Engineer: The target is the C-terminal domain of the bacterial RNA polymerase alpha chain: MKQSELRDILKLPIANSPLSHELKMVTETLGFHTFSDLLQNRTAYLLNLPGFNQHLIYEYVEFLETNQMGHLIDP

The starting nanobody, numbered sequentially along its chain, is: QLQLVESGGGLVQAGGSMRLSCAASRNTDFFTVGWHRQAPGKQRELVAKILRKSTAYADSVKGRFTISRDNTKNTVYLQMNSLKVEDTAVYYCAAHDIFTDVTYWGQGTQVTVSS

Co-folded model of the target and the binder:
Amino acid sequence: MKQSELRDILKLPIANSPLSHELKMVTETLGFHTFSDLLQNRTAYLLNLPGFNQHLIYEYVEFLETNQMGHLIDP
Amino acid sequence: QLQLVESGGGLVQAGGSMRLSCAASRNTDFFTVGWHRQAPGKQRELVAKILRKSTAYADSVKGRFTISRDNTKNTVYLQMNSLKVEDTAVYYCAAHDIFTDVTYWGQGTQVTVSS
Repeated sequence: MKQSELRDILKLPIANSPLSHELKMVTETLGFHTFSDLLQNRTAYLLNLPGFNQHLIYEYVEFLETNQMGHLIDP
Repeated sequence: QLQLVESGGGLVQAGGSMRLSCAASRNTDFFTVGWHRQAPGKQRELVAKILRKSTAYADSVKGRFTISRDNTKNTVYLQMNSLKVEDTAVYYCAAHDIFTDVTYWGQGTQVTVSS
């Protein structure tokens, strides 16, 4: 996968992703619209926001890993 | 609490290979586990890290070092090939818990590369 395609994925709306309805609702409610918005935050901080839990963090991490973005977590 | 024990260091000839092991006292699936190194008089630097299956490497070791994980043994490995004298350092295993932001460190293992 080209580097430019990976960066394009980061800018795609979370709402258009194949993530669960619950994760999409939580991120929308909290004002996170793209994966870049999420990655600007430490994972522990996200976990403590209303509506997030370990299950949703697992889904988020797994999605990033599957899309070759797992190394961007908590730089 | 998480305990980390490094092993596998020692003396090796330049051009040689060595594998370091970092054994964890429990599962590290959602830890970013990394190898750091510190040569005398130098700052500690990240060498390689792994979170789940995602890996990243320092530019100085890309193509020569490989980090891997065996979850059945709670162990992370650093395979070091084509070793150079400048790879000589104490290598430390670190595990960063992504849920708590707490980082745990091992005691370090010496790697000495002779010419």

Analyst: The structures are computed rather than measured, so every effect on binding is a prediction.

Engineer: Is T100A, in the binder's CDR3, bad news for binding?

Analyst: Yes, predicted binding suffers. T100 only grazes target A44, and alanine makes no steady contact. Binder H96 also stops packing on target D74, so threonine may help shape the loop. The starting design remains the parent.

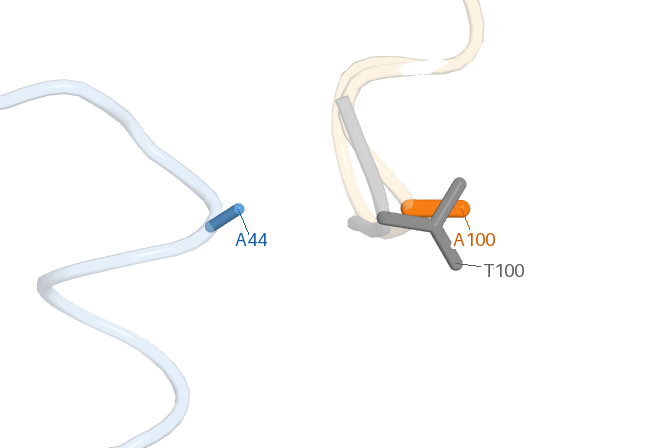
T100A beside target A44, with the old side chain gray, the new one orange and the target blue. Here and below, any dashes link polar atoms that lie close in one sampled model; only those that persist from model to model count as bonds in the text.

Engineer: Is binding preserved, improved or reduced following F30Y/I98L?

Analyst: Improved, in the prediction, and this variant becomes the parent. In CDR1, tyrosine keeps the ring against target Y58 and V61 and adds a hydrogen bond to E62. In CDR3, leucine retains the packing on target T43 and the backbone hydrogen bond with A44, while also reaching I73 and D74. Either replacement, or both, could be responsible.

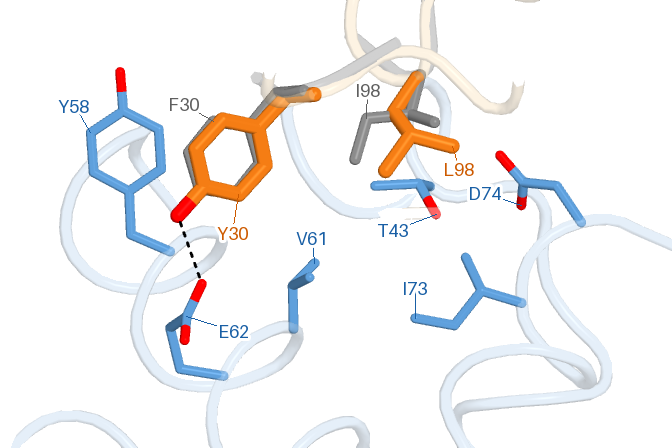
F30Y/I98L with target T43, Y58, V61, E62, I73 and D74.

Engineer: Assess whether S54N/A56Y, in CDR2, is likely to gain or lose affinity.

Analyst: Likely to gain, making it the new parent. S54 already hydrogen-bonds to target E65 and G70. Asparagine gives up one bond to E65, but its longer amide bonds to the backbones of both M69 and G70 and adds packing on E65 and Q68. Y56 rests against target H71, which alanine hardly reaches. Their contributions can't be separated.

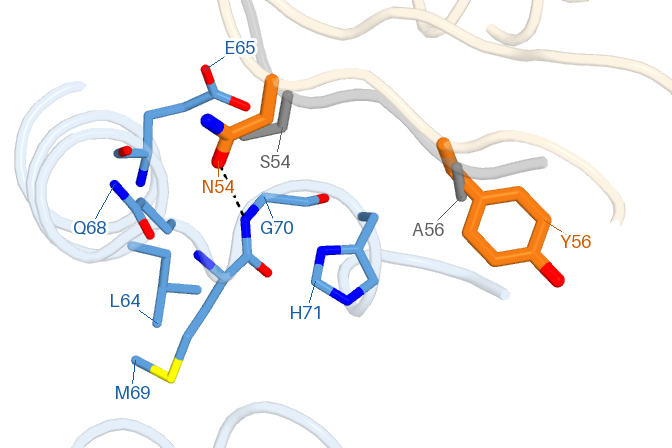
S54N/A56Y with target E65, Q68, M69, G70 and H71.

Engineer: Does Y30F/L51N spell trouble for binding?

Analyst: Yes, predicted binding suffers badly. F30 keeps target Y58 but loses V61 and the bond to E62. In CDR2, L51 packs on target I73, whereas asparagine turns to E65, and binder R52 and K53 each lose a contact with that glutamate. Trading hydrophobic packing for a competing polar contact may be part of the cost.

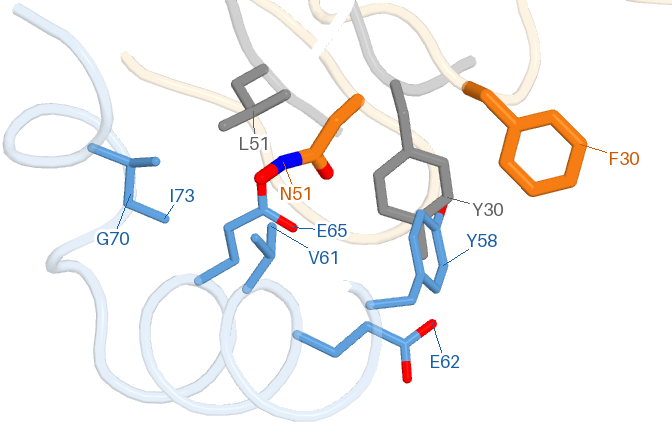
Y30F/L51N with target Y58, V61, E62, E65 and I73.

Engineer: Does F99R preserve, improve or reduce binding?

Analyst: It sharply reduces predicted binding. F99, in CDR3, lies against target L47, I57 and Y58. The arginine variant has no reliable modelled pose, so I can only infer that this hydrophobic patch tolerates a charge poorly.

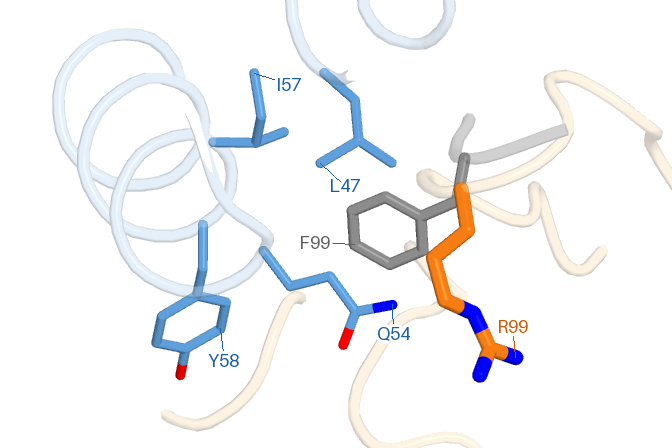
F99R with target L47, Q54, I57 and Y58.

Engineer: Is Y30F/N54S likely to gain or lose affinity?

Analyst: Likely to lose. F30 still packs on target Y58 and V61 but has no hydroxyl for E62. S54 keeps only the packing on target G70, giving up asparagine's hydrogen bonds. Together, these reversions suggest that the polar contacts are useful.

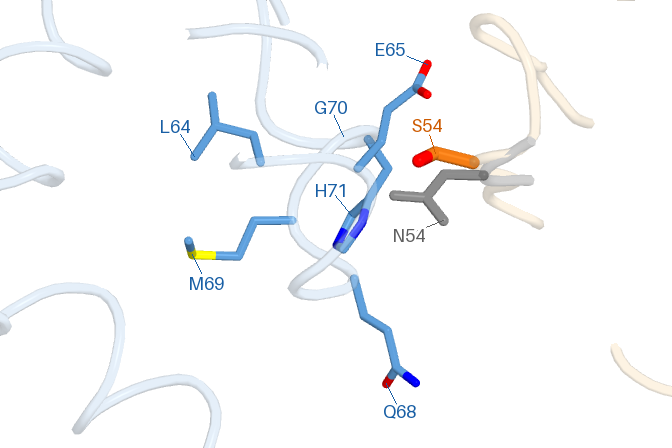
The N54S replacement with target E65, Q68, M69 and G70.

Engineer: Is Y30H/K49H bad news?

Analyst: No, it's neutral news: predicted binding is about the same, and the parent stays. H30 keeps only target Y58. In CDR2, K49 packs on target H71 and bonds to its backbone, while H49 bonds to E65 and packs there and on G70. The binder shifts, and new contacts, including binder L46 against target H71, may offset the losses.

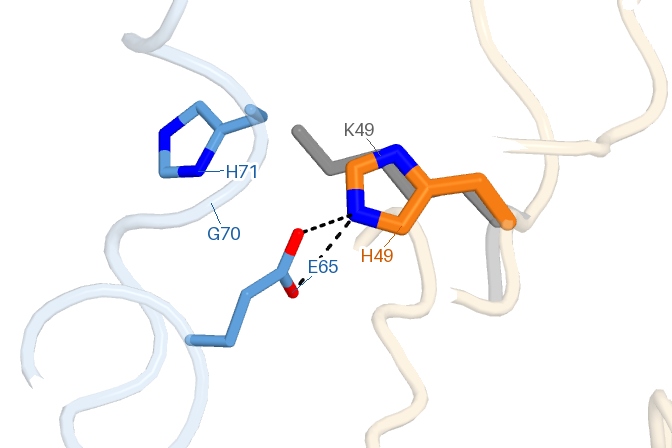
K49H with target E65, G70 and H71, the old binder laid onto the new pose.

Engineer: Is binding preserved, improved or reduced following H96Q?

Analyst: Greatly reduced, by prediction. H96, in CDR3, hydrogen-bonds to two target loop residues, R42 and D74. Glutamine holds only R42, and binder L98 loses target I73. The rigid ring may span the two partners and position CDR3 better than a flexible amide.

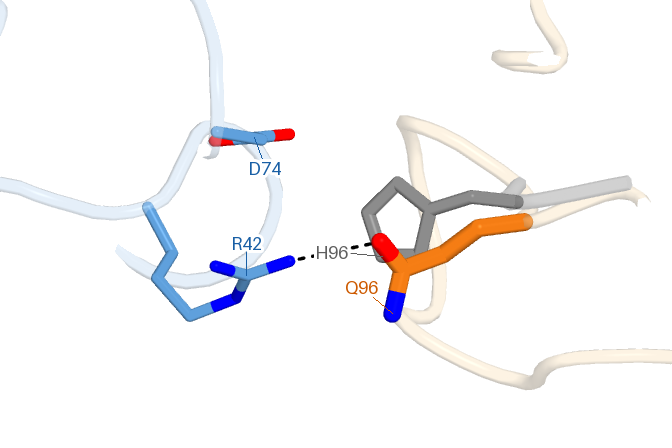
H96Q with target R42 and D74.

Engineer: Assess whether F99L is likely to gain or lose affinity.

Analyst: Likely to gain, and it becomes the parent. Leucine keeps target L47 and Y58 and exchanges I57 for Q54. The patch apparently needs no aromatic ring. A smaller, branched hydrophobic side chain may fit better, though the contacts alone don't explain the gain.

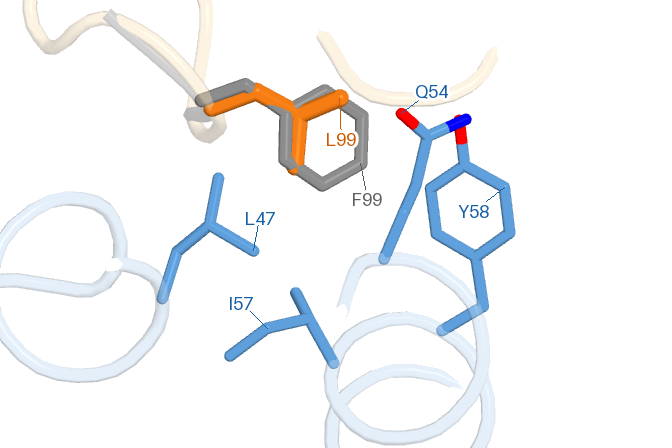
F99L with target L47, Q54, I57 and Y58.

Engineer: Is L51Y bad news for binding?

Analyst: Yes, modelled binding weakens. In this parent, L51 sits against target E65, G70 and I73. Tyrosine packs on V61 and E65 instead, and binder Y30 loses both V61 and its bond to E62. The larger ring seems to crowd Y30, and a new salt bridge from binder K49 to target E65 doesn't make up for it.

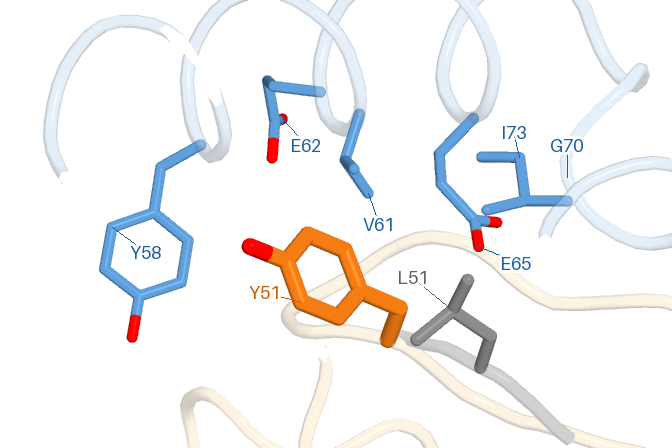
L51Y with target V61, E62, E65, G70 and I73.

Engineer: With L51R/D101Q, is binding preserved, improved or reduced?

Analyst: Predicted binding is much reduced, and no trustworthy pose emerges. Arginine puts a charge where leucine meets target I73. Glutamine removes the charge that D101, in CDR3, uses for a salt bridge with target R42, though it should also ease repulsion from nearby D74. Either replacement could be to blame.

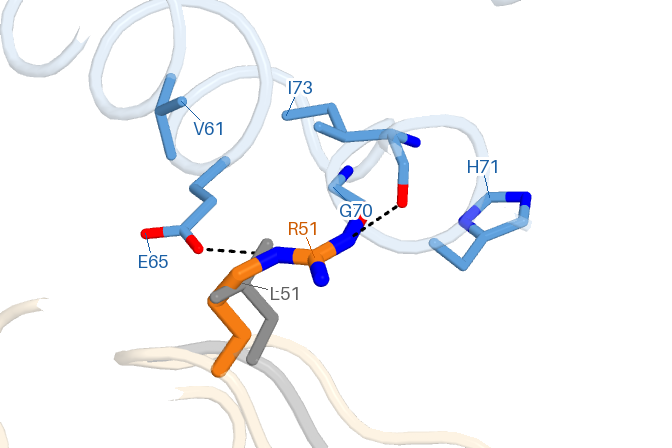
The L51R replacement with target V61, E65, G70, H71 and I73.

Engineer: Would you expect L51F to gain or lose affinity?

Analyst: I'd expect it to lose. Phenylalanine leaves target G70 and I73 to lie against Y58, V61, E62 and E65, and the binder moves. Its Y30 loses the same contacts as with L51Y, which points to ring bulk rather than tyrosine's hydroxyl as the problem.

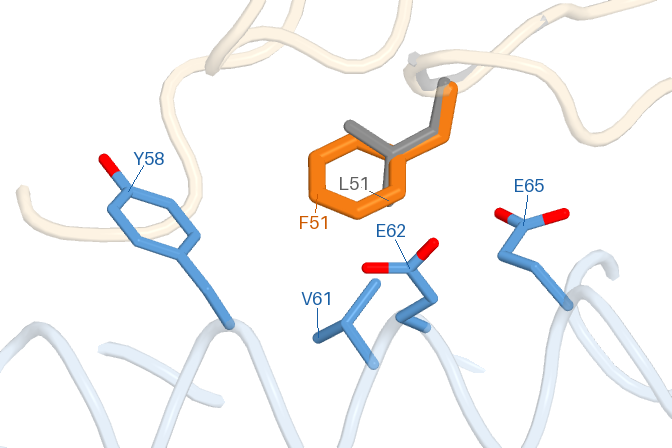
L51F with target Y58, V61, E62 and E65, the old binder laid onto the new pose.

Engineer: Does H96T/T100L hurt binding?

Analyst: Yes, predicted binding drops steeply. H96 bonds to target R42 and packs on D74, while threonine, probably too short, holds neither. L100 just brushes target A44, as T100 does. Given H96Q, losing histidine is the likelier cause, but T100A shows that position 100 can matter too.

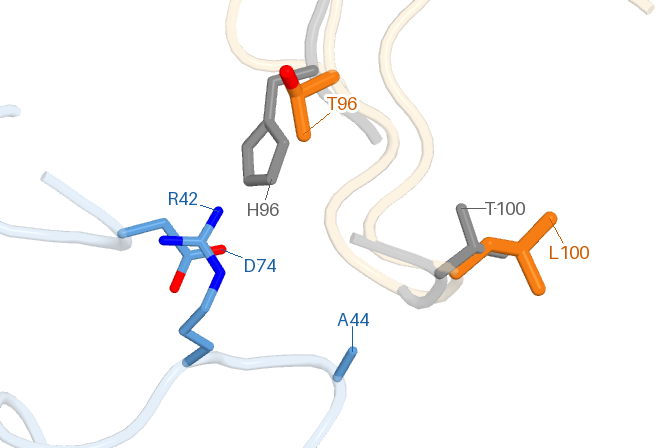
H96T/T100L with target R42, A44 and D74.

Engineer: Is binding preserved, improved or reduced following Y30R?

Analyst: Strongly reduced, in the prediction. Y30 packs on target Y58, V61 and E62 and bonds to E62. Arginine might seem a natural partner for that glutamate, yet it only skims Q54 and Y58. The pose changes, costing binder L51 its contact with target I73 and binder N54 its bonds to E65. Charge appears to be no substitute for the ring.

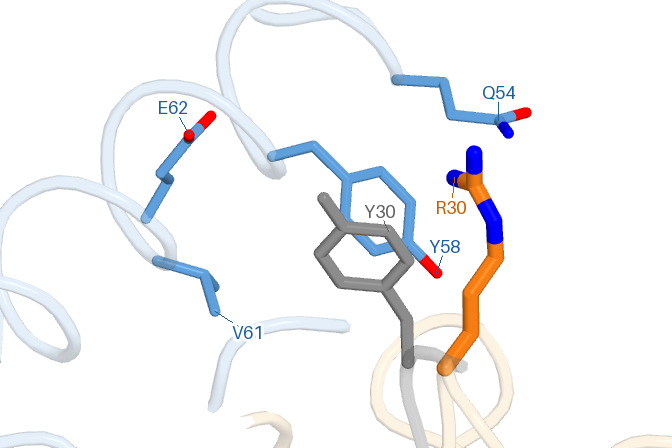
Y30R with target Q54, Y58, V61 and E62.

Engineer: Assess whether Y30L/K49Q is likely to gain or lose affinity.

Analyst: Likely to lose a great deal. Leucine lacks the ring and hydroxyl that meet target Y58, V61 and E62, and glutamine replaces the lysine holding target H71. The binder can't be placed with confidence, so the cause stays uncertain.

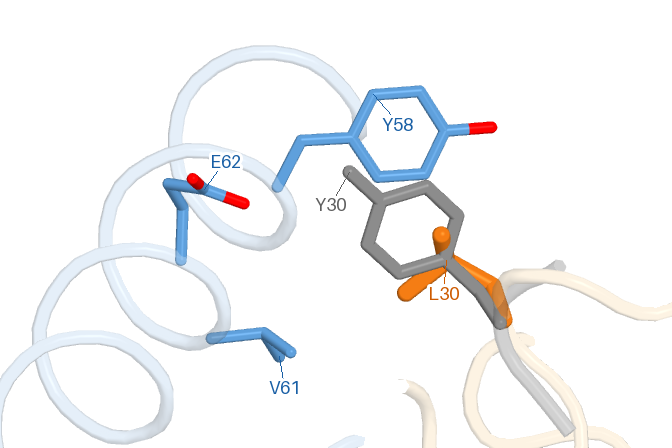
The Y30L replacement with target Y58, V61 and E62.

Engineer: Is Y30T/R52S bad news for binding?

Analyst: Yes, computed binding suffers heavily. T30 makes only a backbone hydrogen bond to target Y58. In CDR2, R52 forms a salt bridge with target E62 and packs on E65, while serine has no lasting contact. The binder shifts, and its L51 loses target E65 and I73. Removing both partners of E62 plausibly contributes.

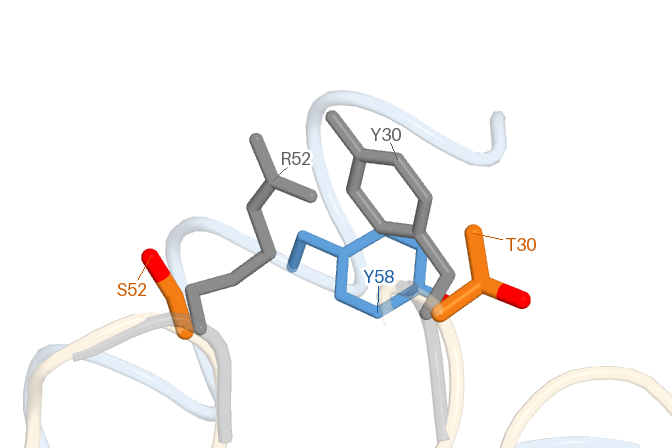
Y30T/R52S with target Y58, the old binder laid onto the new pose.

Engineer: Which design comes out best overall?

Analyst: The parent carrying F30Y/S54N/A56Y/I98L/F99L. It is predicted to bind far better than the start, with a confidently modelled interface: QLQLVESGGGLVQAGGSMRLSCAASRNTDYFTVGWHRQAPGKQRELVAKILRKNTYYADSVKGRFTISRDNTKNTVYLQMNSLKVEDTAVYYCAAHDLLTDVTYWGQGTQVTVSS

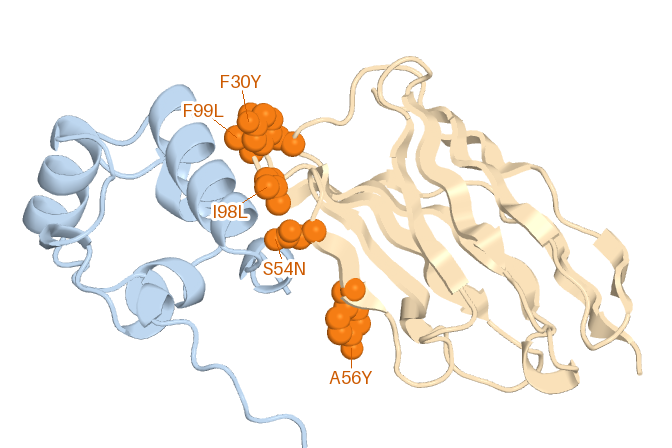
The final complex, with the target pale blue, the binder pale orange and side chains that differ from the start as orange spheres.

Engineer: What does this target want from a binder?

Analyst: In CDR1, the predictions favor tyrosine at 30, its ring on the target helix at Y58 and V61 and its hydroxyl at E62. Histidine breaks even there, but is seen only alongside K49H.

In CDR2, they favor leucine at 51 against target I73, arginine at 52 paired with E62, and asparagine at 54 bonding to the target backbone around G70. Binder K49 holds target H71, and the backbone of binder K53 holds E65. Y56 is carried along, but its own value is unclear.

In CDR3, they favor histidine at 96 between target R42 and D74, leucines at 98 and 99 for hydrophobic packing, threonine at 100, and aspartate at 101 facing R42. The preferences at 49, 52, 54, 98 and 101 rest on contacts and paired replacements only.

The predictions argue against arginine at 30 or 99, aromatic rings at 51 and replacing H96. Polar or charged side chains at 51 also look risky, though they appear only with a second replacement.